# Tuning a minibinder for a Pedobacter sigma factor

The target is an RNA polymerase ECF-type sigma factor from unclassified Pedobacter.

Target sequence: MEKTYWNSFVNGDQKAFEMLYNIHFDALVGYAGKFSSDVPFIEEAVQDLFVKLWQNRANLKRPESLKYYLFKALRNTIYNKLKSSALEVYVGDEADMIAFDLSADLADAEGPHEDWNVLSHKFMGNLTDRQKEAVYLFYVEEMSYKEIADLLQIKVGGTYKLIYRAMAGIREQARDFESQAGNVHLVPKG

Starting binder: MKSREEILEEAIEELGKRAEERFKEAQKKFGKPYTEEDEIAHNILYDFAKAYLEYRREKRKEKKEQ

All structures and outcomes here are computed predictions, not laboratory measurements.

## Round 1

For the binder carrying His42Gln + Ala49Leu + Lys50Trp, predicted association is disfavored relative to the starting design. His42 originally hydrogen-bonds to target Tyr139, Ala49 rests against the same ring, and Lys50 has no steady partner. Leucine may crowd that ring, but the variant cannot be placed reliably.

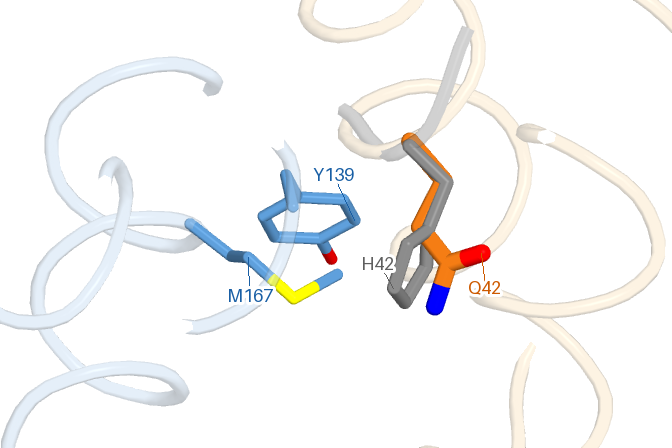
His42Gln near target Tyr139 and Met167, with the old side chain gray, the new one orange and target residues blue. Dashes in these pictures mark polar contacts in a single prediction; the text counts only contacts that most of the models share.

## Round 2

For the Phe30Tyr + Glu37Ile variant, predicted affinity declines. Phe30 lies against target Gly157 and Tyr160, while Glu37 forms a salt bridge with target Arg175. The mutations add a hydroxyl at one site and remove a charge at the other, and an uncertain pose leaves the cause open.

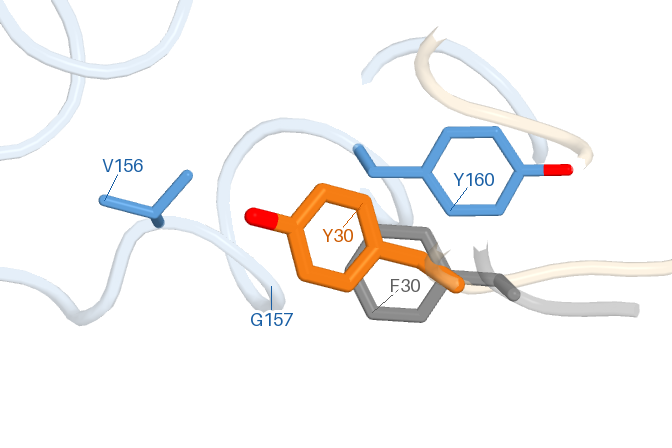
Phe30Tyr near target Val156, Gly157 and Tyr160.

## Round 3

The binder bearing Ala26Arg + Leu53Phe is predicted to engage less tightly than the running best. Ala26 sits against target Tyr145 and Tyr160, and Leu53 against target Val140. Both replacements are bulkier and may not fit, though no dependable pose confirms this.

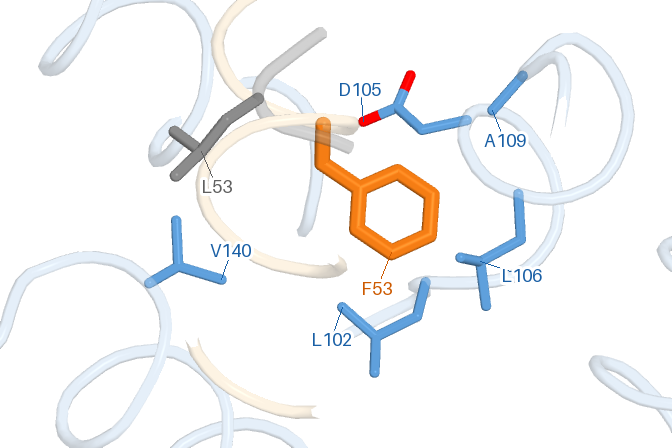
Leu53Phe overlaid on the earlier pose, near target Leu106 and Val140.

## Round 4

With Asp38Glu + Ala49Gln + Leu53Ala, computed association is less favorable. The mutations lengthen the acid paired with target Arg171, enlarge the residue beside target Tyr139 and trim the one touching target Val140. The new geometry is unresolved, but both larger residues tried at binder position 49 appear in losing variants, hinting at limited room.

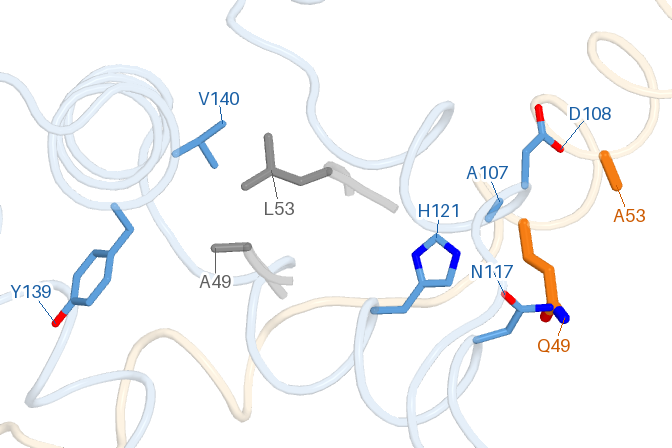
Ala49Gln + Leu53Ala overlaid on the earlier pose, near target Tyr139 and Val140.

## Round 5

For the Leu45Phe + Ala51Met variant, predicted affinity holds steady. Phe45 keeps leucine's contacts with target Met124, Tyr139 and Ile170 and adds Val135. Met51 stays against target Trp116 and reaches Asp115. These sites seem to tolerate larger hydrophobic residues without rewarding them, and the starting design remains the running best.

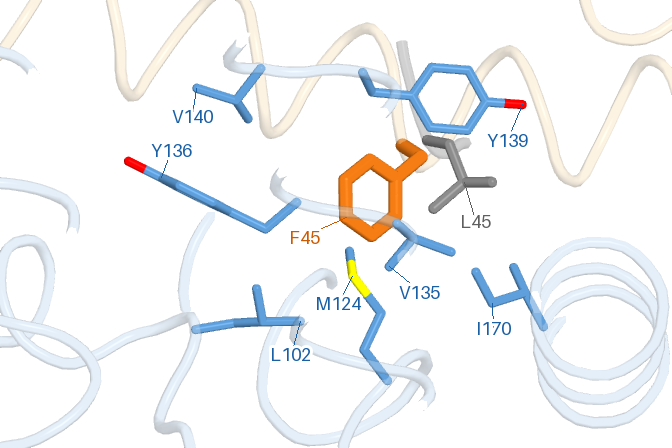
Leu45Phe among target Met124, Val135, Tyr139 and Ile170.

## Round 6

The binder bearing Arg22Gly + Glu37Arg is expected to engage less tightly. Glycine cannot make Arg22's hydrogen bonds to the backbone of target Phe138 and Met143, and Arg37 brings positive charge to a site facing target Arg171 and Arg175. Either could hurt, but the pose is too uncertain to tell.

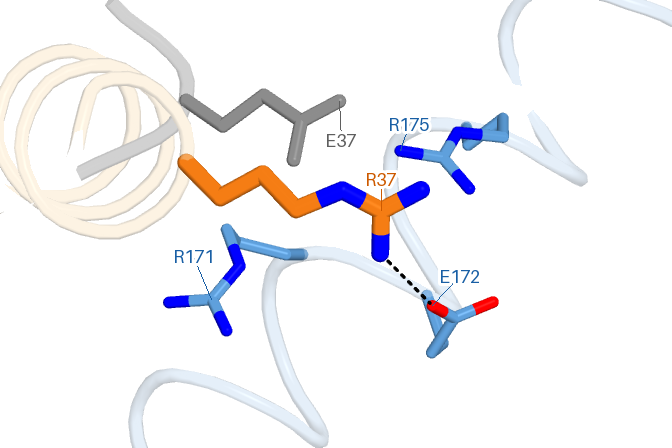
Glu37Arg near target Arg171 and Arg175.

## Round 7

For the binder carrying Arg22Ile + Gln27Arg, predicted association is disfavored. Isoleucine also lacks arginine's hydrogen-bonding tip, while Arg27 replaces a neutral residue that touched target Tyr160. No reliable pose emerges, but the loss of Arg22 is again a suspect.

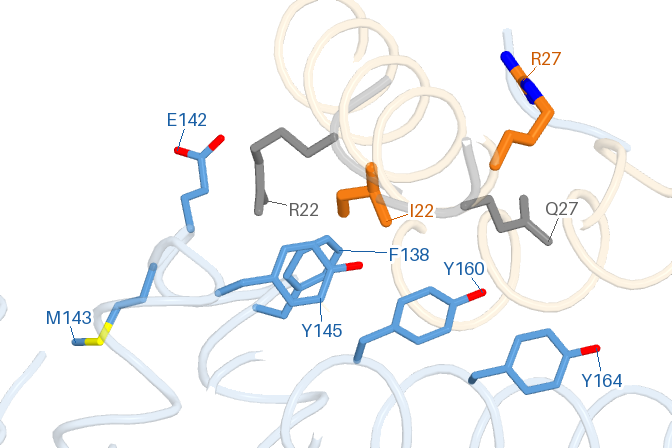
Arg22Ile + Gln27Arg overlaid on the earlier pose, near target Phe138, Met143 and Tyr160.

## Round 8

For the Ala19Gln + Leu45Glu + Tyr46Lys variant, computed affinity drops. Ala19 and Leu45 both touch target Tyr139, while Tyr46 has no steady partner. The variant's placement is uncertain, but burying glutamate in the hydrophobic patch that accepts leucine or phenylalanine is plausibly costly.

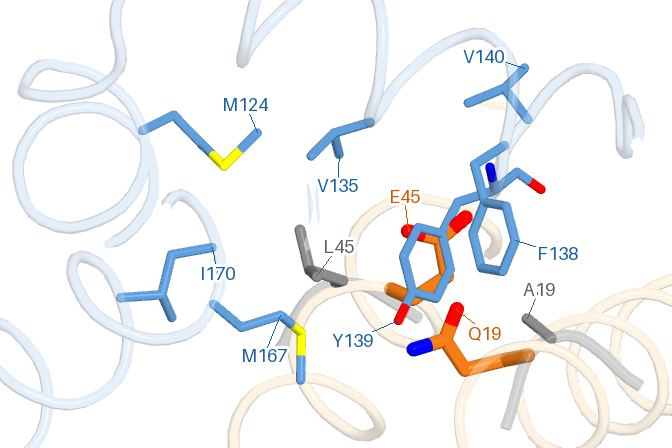
Leu45Glu + Ala19Gln overlaid on the earlier pose, near target Met124, Tyr139 and Ile170.

## Round 9

The binder bearing Gln27Phe + Glu37Gln + Asp47Glu is predicted to engage far more tightly and becomes the running best. Where Gln27 touched target Tyr160, Phe27 lies against target Tyr164 and Met167, a surface well suited to an aromatic ring. Gln37 still touches target Arg171 but gives up the salt bridge to Arg175, and position 47 trades target Pro112 for Pro188. Binder Arg22 and Ala26 also gain backbone hydrogen bonds with target Tyr145. The new hydrophobic contact is an appealing explanation, though no mutation is tested alone.

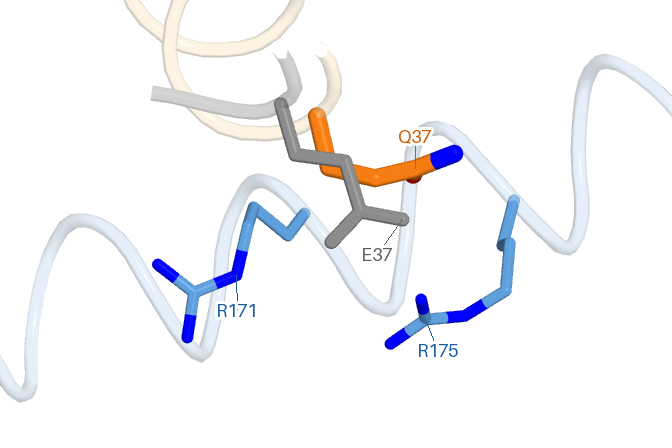
Glu37Gln near target Arg171 and Arg175.

## Round 10

With Arg22His + Gln37Glu, predicted association is strongly disfavored relative to the new running best, and the pose becomes unreliable. Histidine is probably too short to reproduce Arg22's bonds to the target backbone. Restoring Glu37 may contribute too, but every variant lacking Arg22 has fared worse.

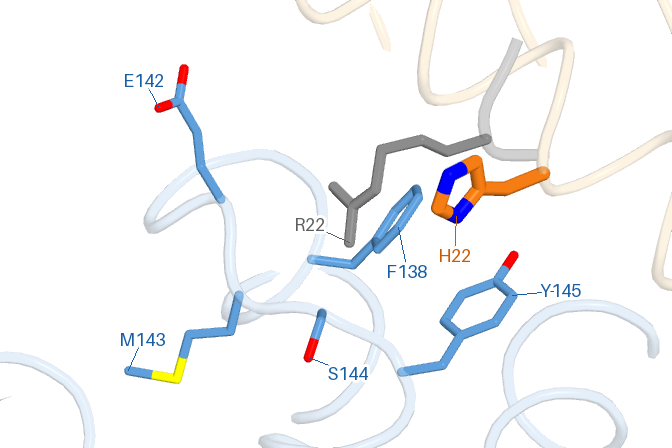
Arg22His near target Phe138, Met143 and Tyr145.

## Round 11

For the Ile44Met + Ala51Gly + Tyr55Arg variant, predicted affinity falls sharply. Met44 keeps target Phe123 and Ile170 and adds Trp116, but Gly51 loses alanine's contacts with target Asp115 and Trp116. Arg55 exchanges tyrosine's contacts with target Asp105, Ala107 and His113 for hydrogen bonds to the backbone of Asp105 and Asp108. Binder Phe48 and Tyr52 also leave target Trp116. Poorer packing there, or a helix loosened by glycine, may explain the drop.

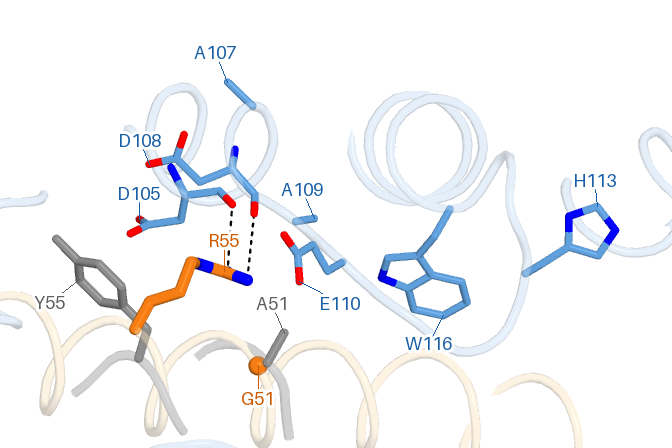
Tyr55Arg + Ala51Gly near target Asp105, Asp108 and Trp116.

## Round 12

The binder bearing Tyr52Glu + Lys63Arg is predicted to engage more tightly, and both mutations are kept. Glu52 preserves tyrosine's hydrogen bond to target Tyr136 and forms a salt bridge with target Lys34, although it loses contact with Trp116 and Val140 and sits near the like-charged Asp105. Lys63 only grazed target Phe25, whereas Arg63 rests against it and pairs with target Asp26. The new charge pairs plausibly outweigh the costs.

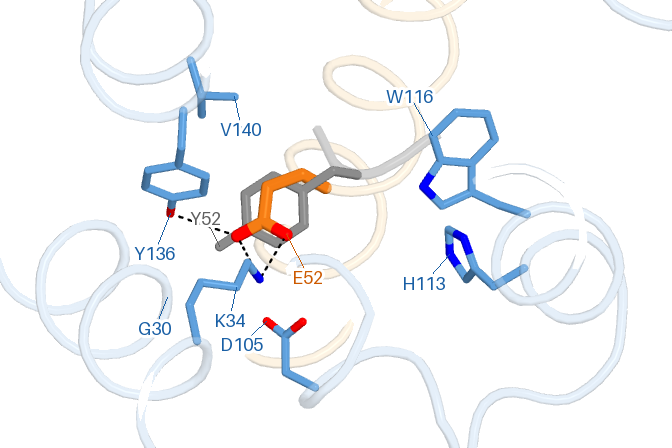
Tyr52Glu near target Lys34, Asp105 and Tyr136.

## Round 13

For the binder carrying Ala26Gly + Lys50Arg, predicted association is favored, making it the running best. Ala26 touched target Tyr145 and Ile163 and made a backbone hydrogen bond with Tyr145, while Gly26 only brushes target Tyr145 and Tyr160. Neither residue at position 50 has a steady partner. Binder Asn43 picks up target Pro188, but the contacts do not really explain the gain.

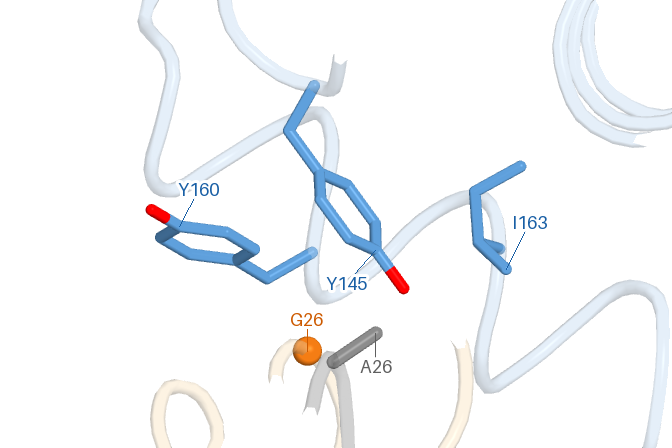
Ala26Gly near target Tyr145, Tyr160 and Ile163.

## Round 14

For the Ile44Leu + Arg56Lys + Arg60Asn variant, computed affinity declines steeply. Leu44 keeps isoleucine's partners and adds target Ala174. Lys56 retains the salt bridge to target Glu141 but loses arginine's hydrogen bond to Tyr136 and contact with target Ala27. Neutral Asn60 still touches target Asp26 but cannot form the salt bridge. The lost polar interactions are likely contributors.

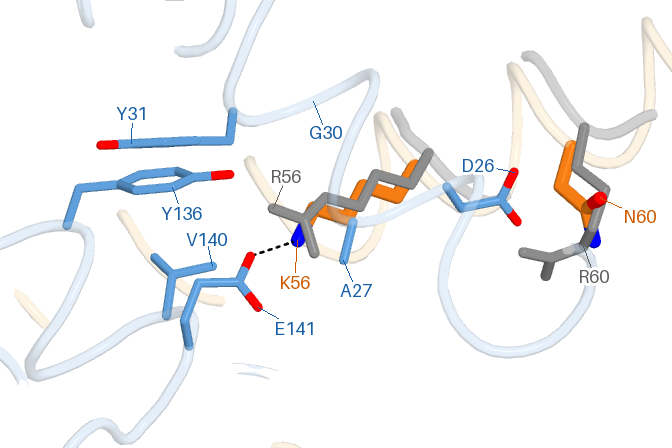
Arg56Lys + Arg60Asn near target Asp26, Tyr136 and Glu141.

## Round 15

The binder bearing Phe27Glu + Phe30Gly is expected to engage far less tightly. Glu27 touches target Tyr160 instead of Tyr164 and Met167, and Gly30 loses phenylalanine's hold on target Tyr160, Lys161 and Tyr164. Removing both rings probably leaves this largely hydrophobic face poorly covered.

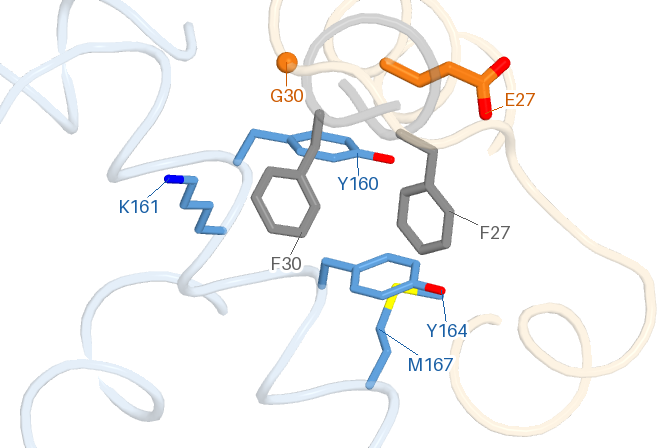
Phe30Gly + Phe27Glu near target Tyr160, Lys161, Tyr164 and Met167.

## Round 16

With Glu20Asp + Ile40Ala, predicted association is strongly disfavored. Neither acid at position 20 has a steady partner, and Ala40 touches target Val187 where isoleucine only skimmed target Ala174. These local changes explain little. Farther away, binder Leu15 and Phe23 lose target Tyr139, and Phe27 loses target Met167, suggesting an indirect shift in the first helix.

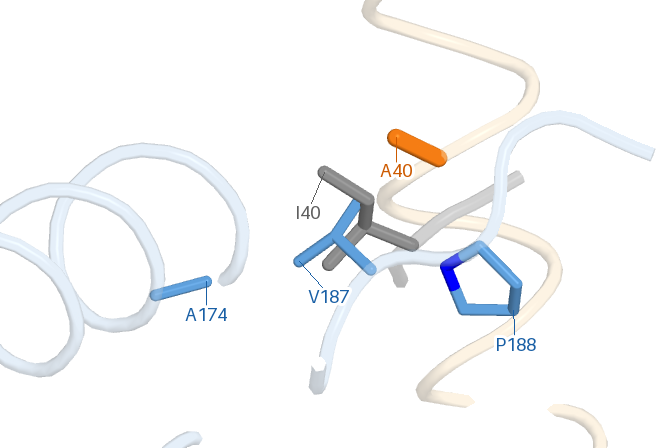
Ile40Ala near target Ala174, Val187 and Pro188.

## What this target wants

The overall best is the round 13 design, carrying Ala26Gly + Gln27Phe + Glu37Gln + Asp47Glu + Lys50Arg + Tyr52Glu + Lys63Arg. It is predicted to bind far better than the start, with a confidently modelled interface.

Final binder: MKSREEILEEAIEELGKRAEERFKEGFKKFGKPYTEQDEIAHNILYEFARAELEYRREKRKERKEQ

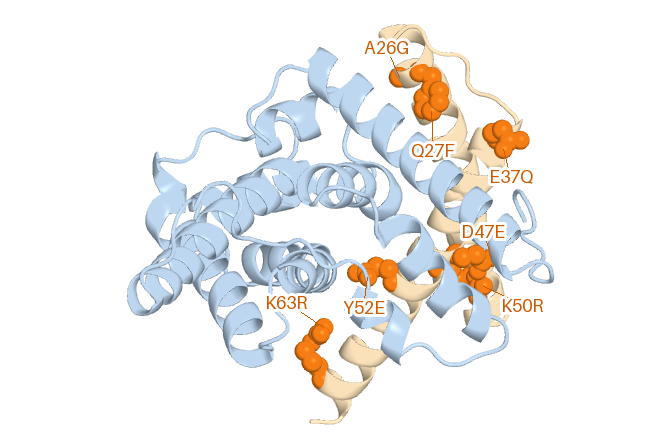
The final complex, with the target pale blue, the binder pale orange and side chains that differ from the start as orange spheres.

The predictions favor a hydrophobic center, though mutations always came in groups, so preferences at single positions are inferences. Binder Phe23, Phe27 and Phe30 cover the target helix from Tyr160 to Met167. Binder Ile44, Leu45 and Phe48 meet the patch around target Phe123, Met124 and Ile170, and phenylalanine also seems acceptable at position 45. Around target Tyr139, the favored designs keep His42 for its hydrogen bond and small alanines at 19 and 49.

At the edges, the predictions favor well-matched polar partners: binder Arg22 for the target backbone at Phe138 and Met143, Asp38 for target Arg171, Glu52 for target Lys34 and Tyr136, Arg56 for target Glu141 and Tyr136, and Arg60 and Arg63 for target Asp26.

They argue against replacing binder Arg22, putting a charge at 45, adding bulk at 26 or 49, stripping the rings from 27 and 30, or shortening the arginines at 56 and 60.